Nanobody designs against a PqqD family protein from Myxococcia

Target sequence: MSGKQAKGGGKAKGGGKERRYRRHPDVAHRIIDGTAVIVVPATQSMHTLNEVGSFIWQSCEGKTEAEIVEAIVAEFEVDEATARADFAAFAADLIEKKMLVAQQE

Starting nanobody: QVQLQESGGGLEQPGGSLRLSCATSGVIEGITDVGWYRQAPGKQRELVATFINLRTTKYADFVEGRFTISRDNAKNTVYLQMNGLRPEDTAVYYCHAIQLSSSGAILTQYWGQGTQVTVSS

Here is the predicted structure of the unmutated complex.
């Protein structure tokens, strides 16, 4: 069976809550020439994200890891395993810096 | 998080000297640059002196050899020795650091609260 098993798949079935990512409400941010610049007043810090990080920042609101990884793979020349590992490290960094939150929703 | 704490500001006479200190603490892994900026009333914040990649020093032209940046790695402290002070050196002096995250995806700039340097006319 070499056919494409690509089926749209059923509907979302999050029977339980899923971990979703959102930008932290207390930061300010702007996109400048495609680059995300985020200010965290509480720590008097300003963060500039690289190209992939800026893409994630602009597209992550309300999404699960799987949705974000899928978006990364669709936009960049990277395999899924690498994108997943890179996203996990990036998200952990942003959460530690109080720039991102992850919540069961 | 990186914390920057400046000290050593004050009032001086023209021609006098001050030594500013900036202690860094917190998660300091990945700091690549650390140095000093200043901001006089009504002016933009401007570079004074910095370490680039923790080894190469860079000075603004207006320093004219009067200031020297140095560091003590054991104390995680960067110093600005200011000699030949002039009234136009009056400003708030800020410690500034640049940190690259372990993933390389995030470049973070940190600022201290600033220390006032006033040189009487």
């Amino acid at each position: 069976m070499s056919g494409k098993q690509a089926k749209g798949g059923g509907k979302a079935k999050g029977g339980g809550k899923e971990r979703r990512y959102r930008r932290h409400p207390d930061v300010a941010h702007r996109i400048i020439d495609g680059t995300a610049v985020i200010v965290v007043p509480a720590t008097q810090s300003m963060h500039t994200l690289n190209e992939v990080g800026s893409f994630i920042w602009q597209s992550c609101e309300g999404k699960t890891e799987a949705e974000i990884v899928e978006a990364i793979v669709a936009e960049f020349e990277v395999d899924e395993a690498t994108a997943r590992a890179d996203f996990a490290a990036f998200a952990a960094d942003l959460i530690e810096k109080k720039m991102l939150v992850a919540q069961q929703e | 998080q990186v914390q920057l704490q400046e000290s050593g500001g004050g009032l001086e006479q023209p021609g006098g000297s001050l030594r500013l200190s900036c202690a860094t603490s917190g998660v300091i892994e990945g700091i690549t640059d650390v140095g000093w900026y200043r901001q006089a009333p009504g002016k933009q914040r401007e570079l004074v002196a910095t370490f680039i990649n923790l080894r190469t020093t860079k000075y603004a032209d207006f320093v004219e050899g009067r200031f020297t940046i140095s560091r003590d790695n054991a104390k995680n402290t960067v110093y600005l020795q200011m000699n030949g002070l002039r009234p136009e050196d009056t400003a708030v002096y800020y410690c500034h650091a640049i940190q690259l995250s372990s993933s390389g995806a995030i470049l973070t700039q940190y600022w201290g609260q600033g220390t006032q340097v006033t040189v009487s006319s």

The site spans a target strand (M46 to L49), the loop residue N50, and helical residues V52, G53, D86, A89, F90, D93, L94 and K97. The nanobody's CDR3 runs along the strand, with A105, L107 and Q109 making backbone hydrogen bonds to target N50, T48 and M46, while I106 sits against a largely hydrophobic patch. Numbering is sequential along each chain rather than by an antibody scheme.

All structures and binding outcomes here are computed, and none has been measured. Each candidate is compared with the parent, the best design up to that point. Every change is in the nanobody.

Y110->Q, in CDR3, is predicted to bind far worse than the starting design. The tyrosine rests against target S45, and with glutamine the model finds no reliable pose. The aromatic ring may supply packing that a flexible amide cannot.

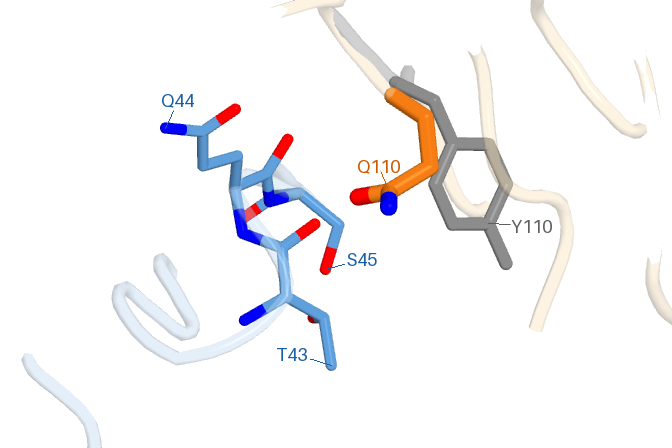
Y110->Q overlaid on the parent's pose near target T43, Q44 and S45, with the old side chain gray, the new one orange and target residues blue. In every panel, a dashed line is a polar contact in that particular model; the discussion ignores those that don't recur across predictions.

With Q109->D, also in CDR3, predicted affinity falls. Aspartate is shorter and negatively charged, yet it keeps both the backbone hydrogen bond and the packing that glutamine has with target M46. The contacts do not explain the drop.

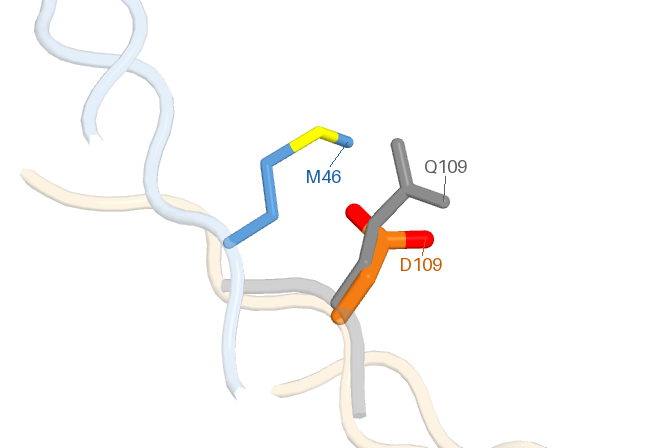
Q109->D beside target M46.

Q109->N ranks far lower. The parent's pairing with target M46 gives way to an uncertain pose. Asparagine and aspartate are similar in size, so shortening alone cannot account for how much worse the neutral residue fares.

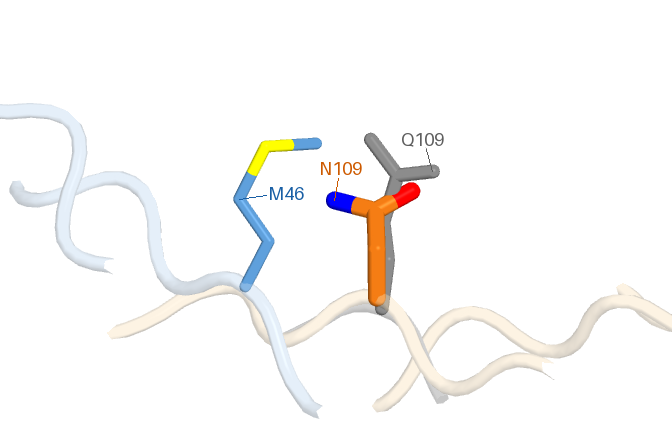
Q109->N with target M46.

The combination V27->I/L107->Q/T108->Q/Y110->I is predicted to bind more weakly. In the parent, V27 in CDR1 makes no lasting contact, L107 pairs its backbone with target T48, T108 hydrogen bonds to and packs against target H47, and Y110 touches target S45. The candidate has no dependable pose. Replacing so much of the segment beside the target strand may disturb the pairing, but no one change can be blamed.

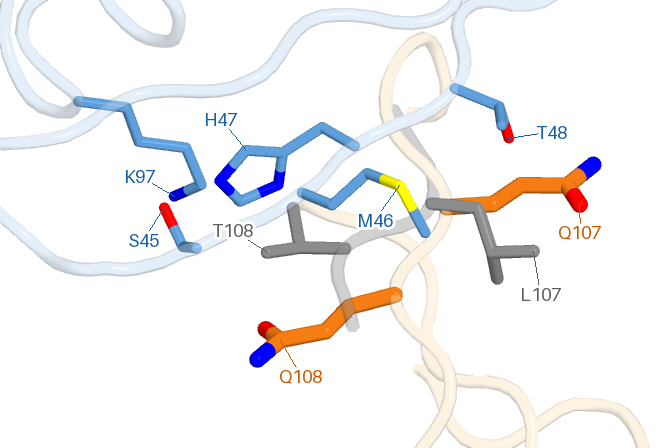
T108->Q and L107->Q near target S45, M46, H47, T48 and K97.

V34->L/L100->K/S101->A/Q109->D is expected to hurt. V34 in CDR1 and L100 in CDR3 have no steady hold on the target, S101 only grazes target D93, and Q109 lies along target M46. The model cannot place this candidate confidently. Q109->D already ranks lower by itself on this parent, so the effect of the other changes is unknown.

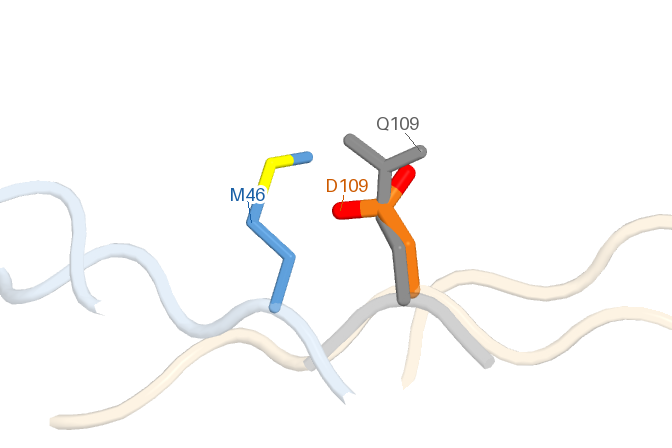
The Q109->D change of this combination, next to target M46.

A105->H, in the middle of CDR3, is predicted to bind more tightly and becomes the parent. Alanine offers a backbone hydrogen bond to target N50 and a methyl group against F90. Histidine keeps both contacts, adds hydrogen bonds to target N50 and D86, and packs against N50, V52 and D86. The larger side chain appears to fill space that alanine leaves empty.

The rest of the interface adjusts too. Nanobody S101 now hydrogen bonds to and packs against target D93, and S103 reaches target A89. Packing is lost between nanobody Q1 and target T43, Q109 and target M46, and Y110 and target S45, so contact shifts toward the helices.

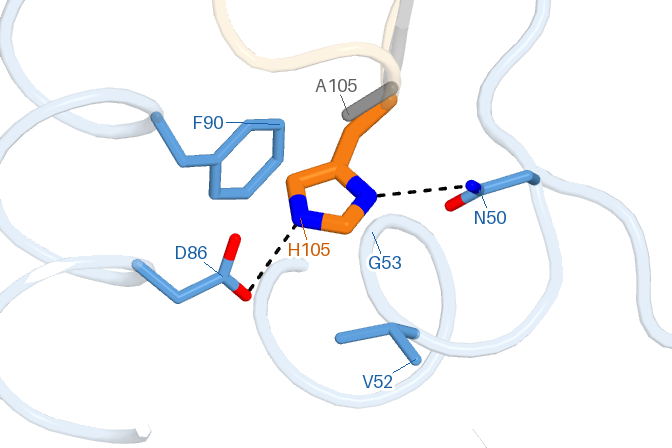
A105->H among target N50, V52, G53, D86 and F90.

Repeated on the H105 parent, Y110->Q ranks far lower and again yields no trustworthy pose. The tyrosine has no steady target contact here, so lost packing on target S45 cannot explain both results. It may instead support the shape of CDR3, though the contacts do not show this.

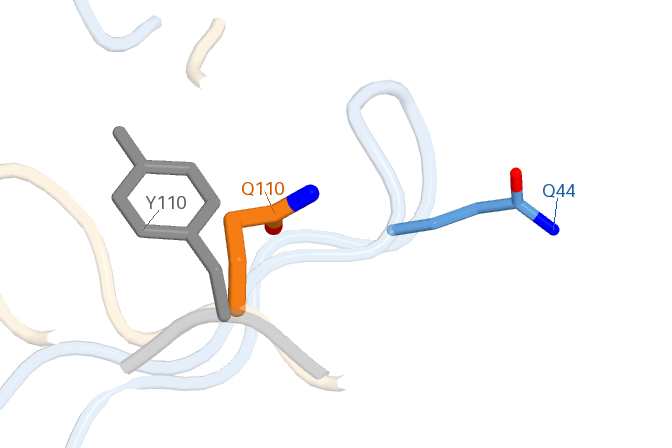
Y110->Q overlaid on the H105 parent's pose near target Q44.

Q109->D on this parent leaves predicted affinity about the same and is not adopted. Glutamine now only brushes target M46, and aspartate makes a backbone hydrogen bond to it. The earlier penalty may have faded because this end of the loop has less contact to lose.

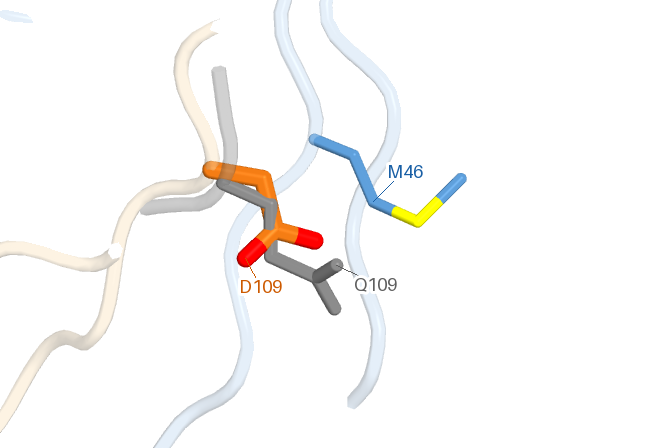
Q109->D in the H105 background, beside target M46.

S102->A/S103->G/I106->W/L107->A, all in CDR3, is predicted to bind much worse. In the parent, both serines hydrogen bond to target D93, L107 pairs with target T48, and I106 nestles among target H47, L49, F90, D93, L94 and K97. No convincing pose remains. Lost hydroxyls and a tryptophan too large for the isoleucine's place are both plausible causes, and this candidate cannot separate them.

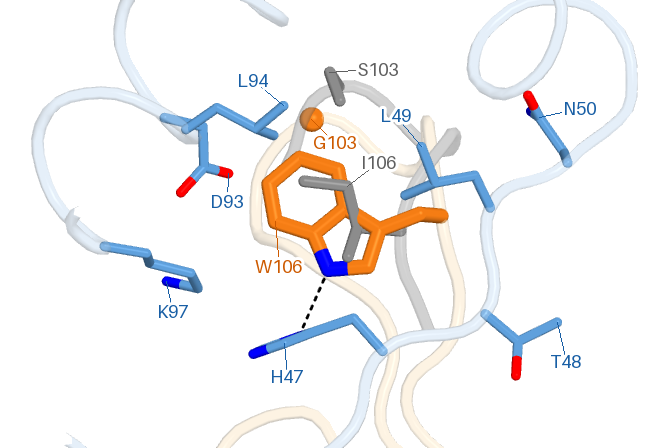
I106->W and S103->G with target H47, T48, L49, N50, D93, L94 and K97.

I28->T makes no clear difference to predicted binding, and the parent stays. Neither isoleucine nor the smaller, more polar threonine makes steady contact from this CDR1 position.

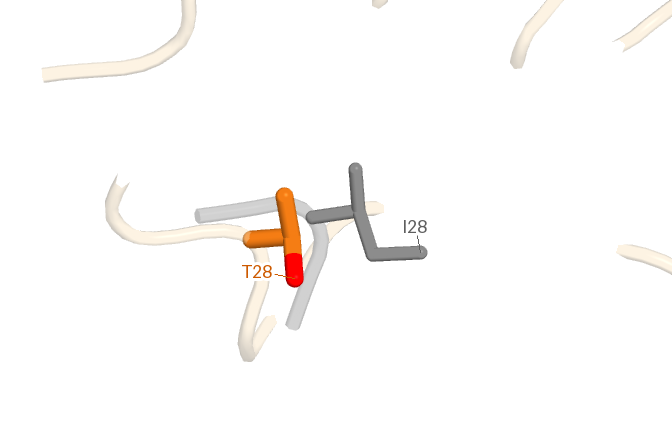
I28->T, with no target residue close enough to draw.

With I28->T/R55->V/L107->F/Q109->D, predicted affinity rises, and all four changes carry forward. Position 28 and CDR2 position 55 stay off the target. F107 keeps leucine's backbone hydrogen bond to target T48, and D109 grazes target M46 as glutamine does, so the contacts offer no explanation. I28->T and Q109->D are each neutral alone on the same parent, which suggests R55->V, L107->F or a joint effect. Phenylalanine suits an extended strand and valine removes a positive charge, but neither is tested alone.

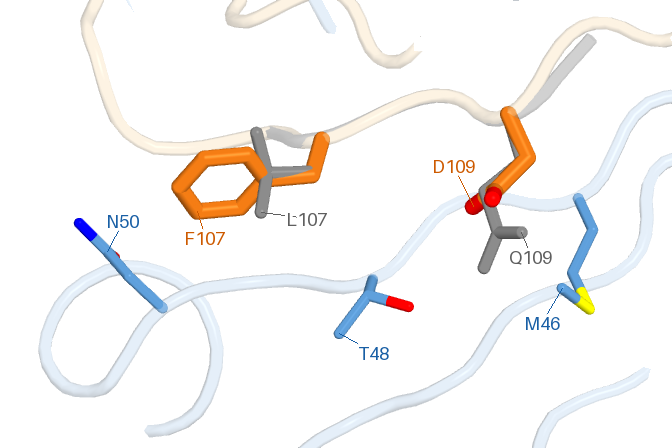
L107->F and Q109->D along target M46, T48 and N50.

T108->H is predicted to bind far more weakly. Threonine hydrogen bonds to target H47 and packs against it, whereas the histidine candidate has no settled pose. A small, branched side chain with a hydroxyl probably fits this strand position in a way an imidazole ring cannot.

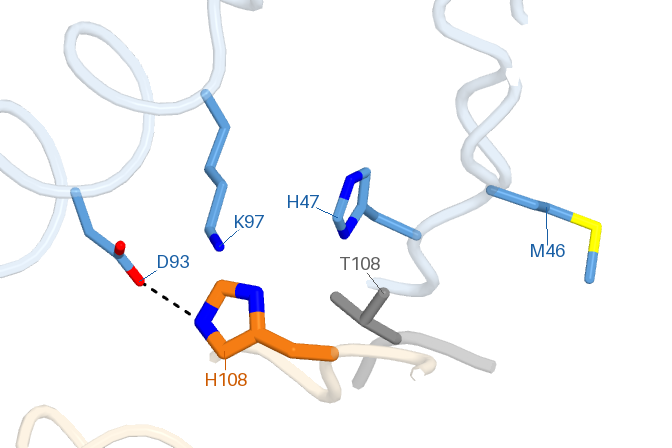
T108->H near target M46, H47, D93 and K97.

For S103->D, predicted affinity falls sharply. Serine lies against target A89 and F90 and hydrogen bonds to D93 through both its backbone and its side chain. Aspartate, which gives no reliable pose, would put a larger, negative group beside that carboxylate, probably adding repulsion to the loss of a hydrogen bond donor.

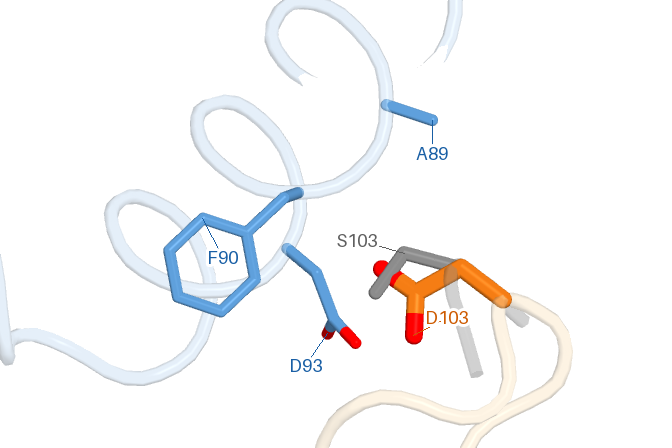
S103->D facing target A89, F90 and D93.

S103->L also ranks far lower, and its pose is uncertain. Leucine is uncharged and might seem suited to target A89 and F90, so repulsion cannot be the whole explanation at this position. Both replacements are larger than serine and lack its hydroxyl, which suggests a tight space that needs a donor for target D93.

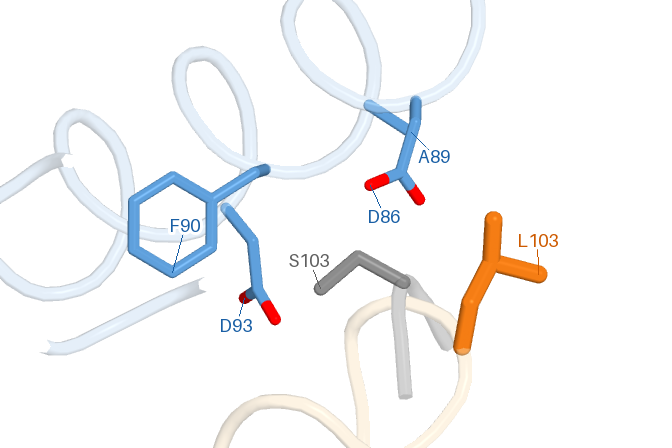
S103->L near target D86, A89, F90 and D93.

G104->K/I106->G/F107->W/T108->V is expected to hurt badly. In the parent, G104 makes a backbone hydrogen bond to target N50, I106 covers the hydrophobic patch, F107 pairs with target T48, and T108 bonds to target H47. The candidate cannot be placed with confidence. It gives up glycine's flexibility, the isoleucine side chain and the threonine hydroxyl together, and any of these could be responsible.

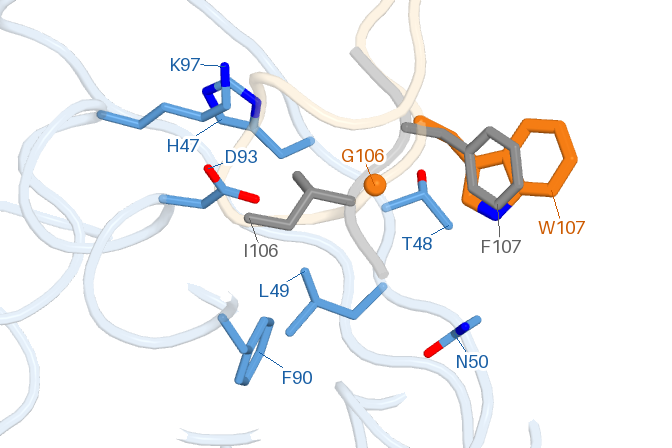
I106->G and F107->W overlaid on the parent's pose with target H47, T48, L49, N50, F90, D93 and K97.

S102->A alone is predicted to bind far worse. It removes just the hydroxyl from a serine that hydrogen bonds to target D93, and the model loses confidence in the pose. That hydroxyl probably helps hold the loop against the helix, and its loss could also account for much of the drop in the earlier combination containing it.

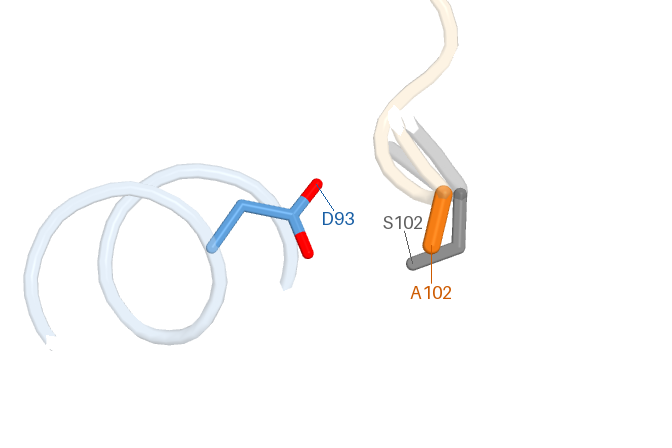
S102->A overlaid on the parent's pose beside target D93.

T57->I, in CDR2, is predicted to bind better and joins the parent. Neither threonine nor the more hydrophobic isoleucine makes steady contact with the target. Any benefit is presumably indirect, and the interface does not explain it.

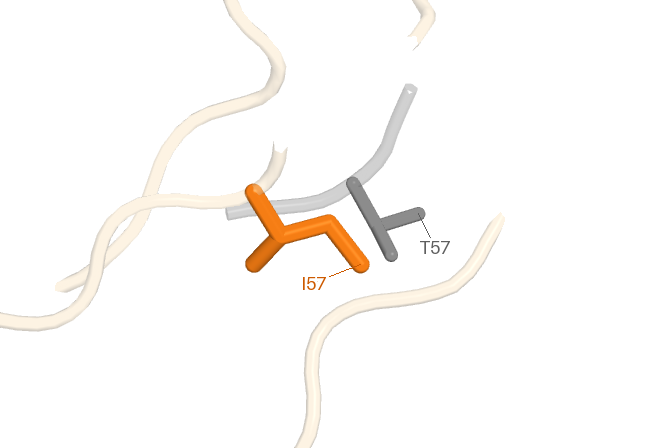
T57->I, with no target residue within drawing distance.

H105->M ranks about level with the parent, so histidine stays. Methionine keeps the backbone hydrogen bond to target N50 and the packing on N50, V52, D86 and F90. It loses histidine's side-chain hydrogen bonds to N50 and D86 but also reaches target G53. Filling this space seems to matter more than making those particular polar contacts.

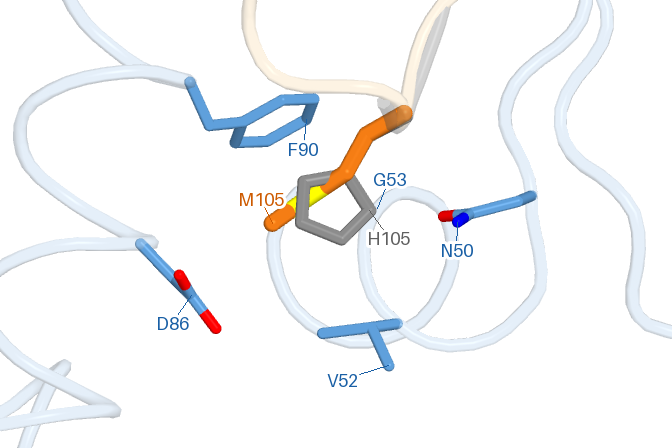
H105->M among target N50, V52, G53, D86 and F90.

The best design carries I28->T/R55->V/T57->I/A105->H/L107->F/Q109->D. It is predicted to bind far better than the starting nanobody, although its modelled interface is only moderately confident.

Final nanobody: QVQLQESGGGLEQPGGSLRLSCATSGVTEGITDVGWYRQAPGKQRELVATFINLVTIKYADFVEGRFTISRDNAKNTVYLQMNGLRPEDTAVYYCHAIQLSSSGHIFTDYWGQGTQVTVSS

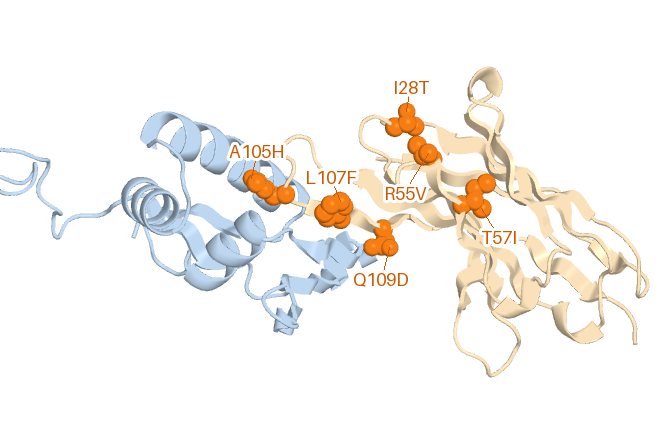
The whole final complex, with the target pale blue, the nanobody pale orange and side chains that differ from the start as orange spheres.

For this target, the predictions favor a CDR3 that pairs its backbone with target M46, T48 and N50 while presenting small hydroxyl side chains to target D93. Nanobody S101 and S103 bond to D93 in the final model. S102 is not among that model's contacts, but it is worth keeping because alanine there is predicted to be very costly. Position 105 favors a side chain large enough to reach target V52 and D86, with histidine and methionine about equal. I106 covers the patch around target L49, F90 and L94, and T108 suits target H47. I106 and G104 are sensible to retain, though both are changed only in combinations.

The predictions argue against larger or acidic residues at nanobody position 103, histidine at 108, and glutamine in place of Y110, even where that tyrosine makes no steady contact. Positions 107 and 109 bind mainly through their backbones and allow some variation: leucine or phenylalanine at 107, and glutamine or, with H105 present, aspartate at 109. Asparagine at 109 ranks far lower in the one background tested. Outside the interface, the predictions favor I57 in CDR2, for reasons the contacts leave open.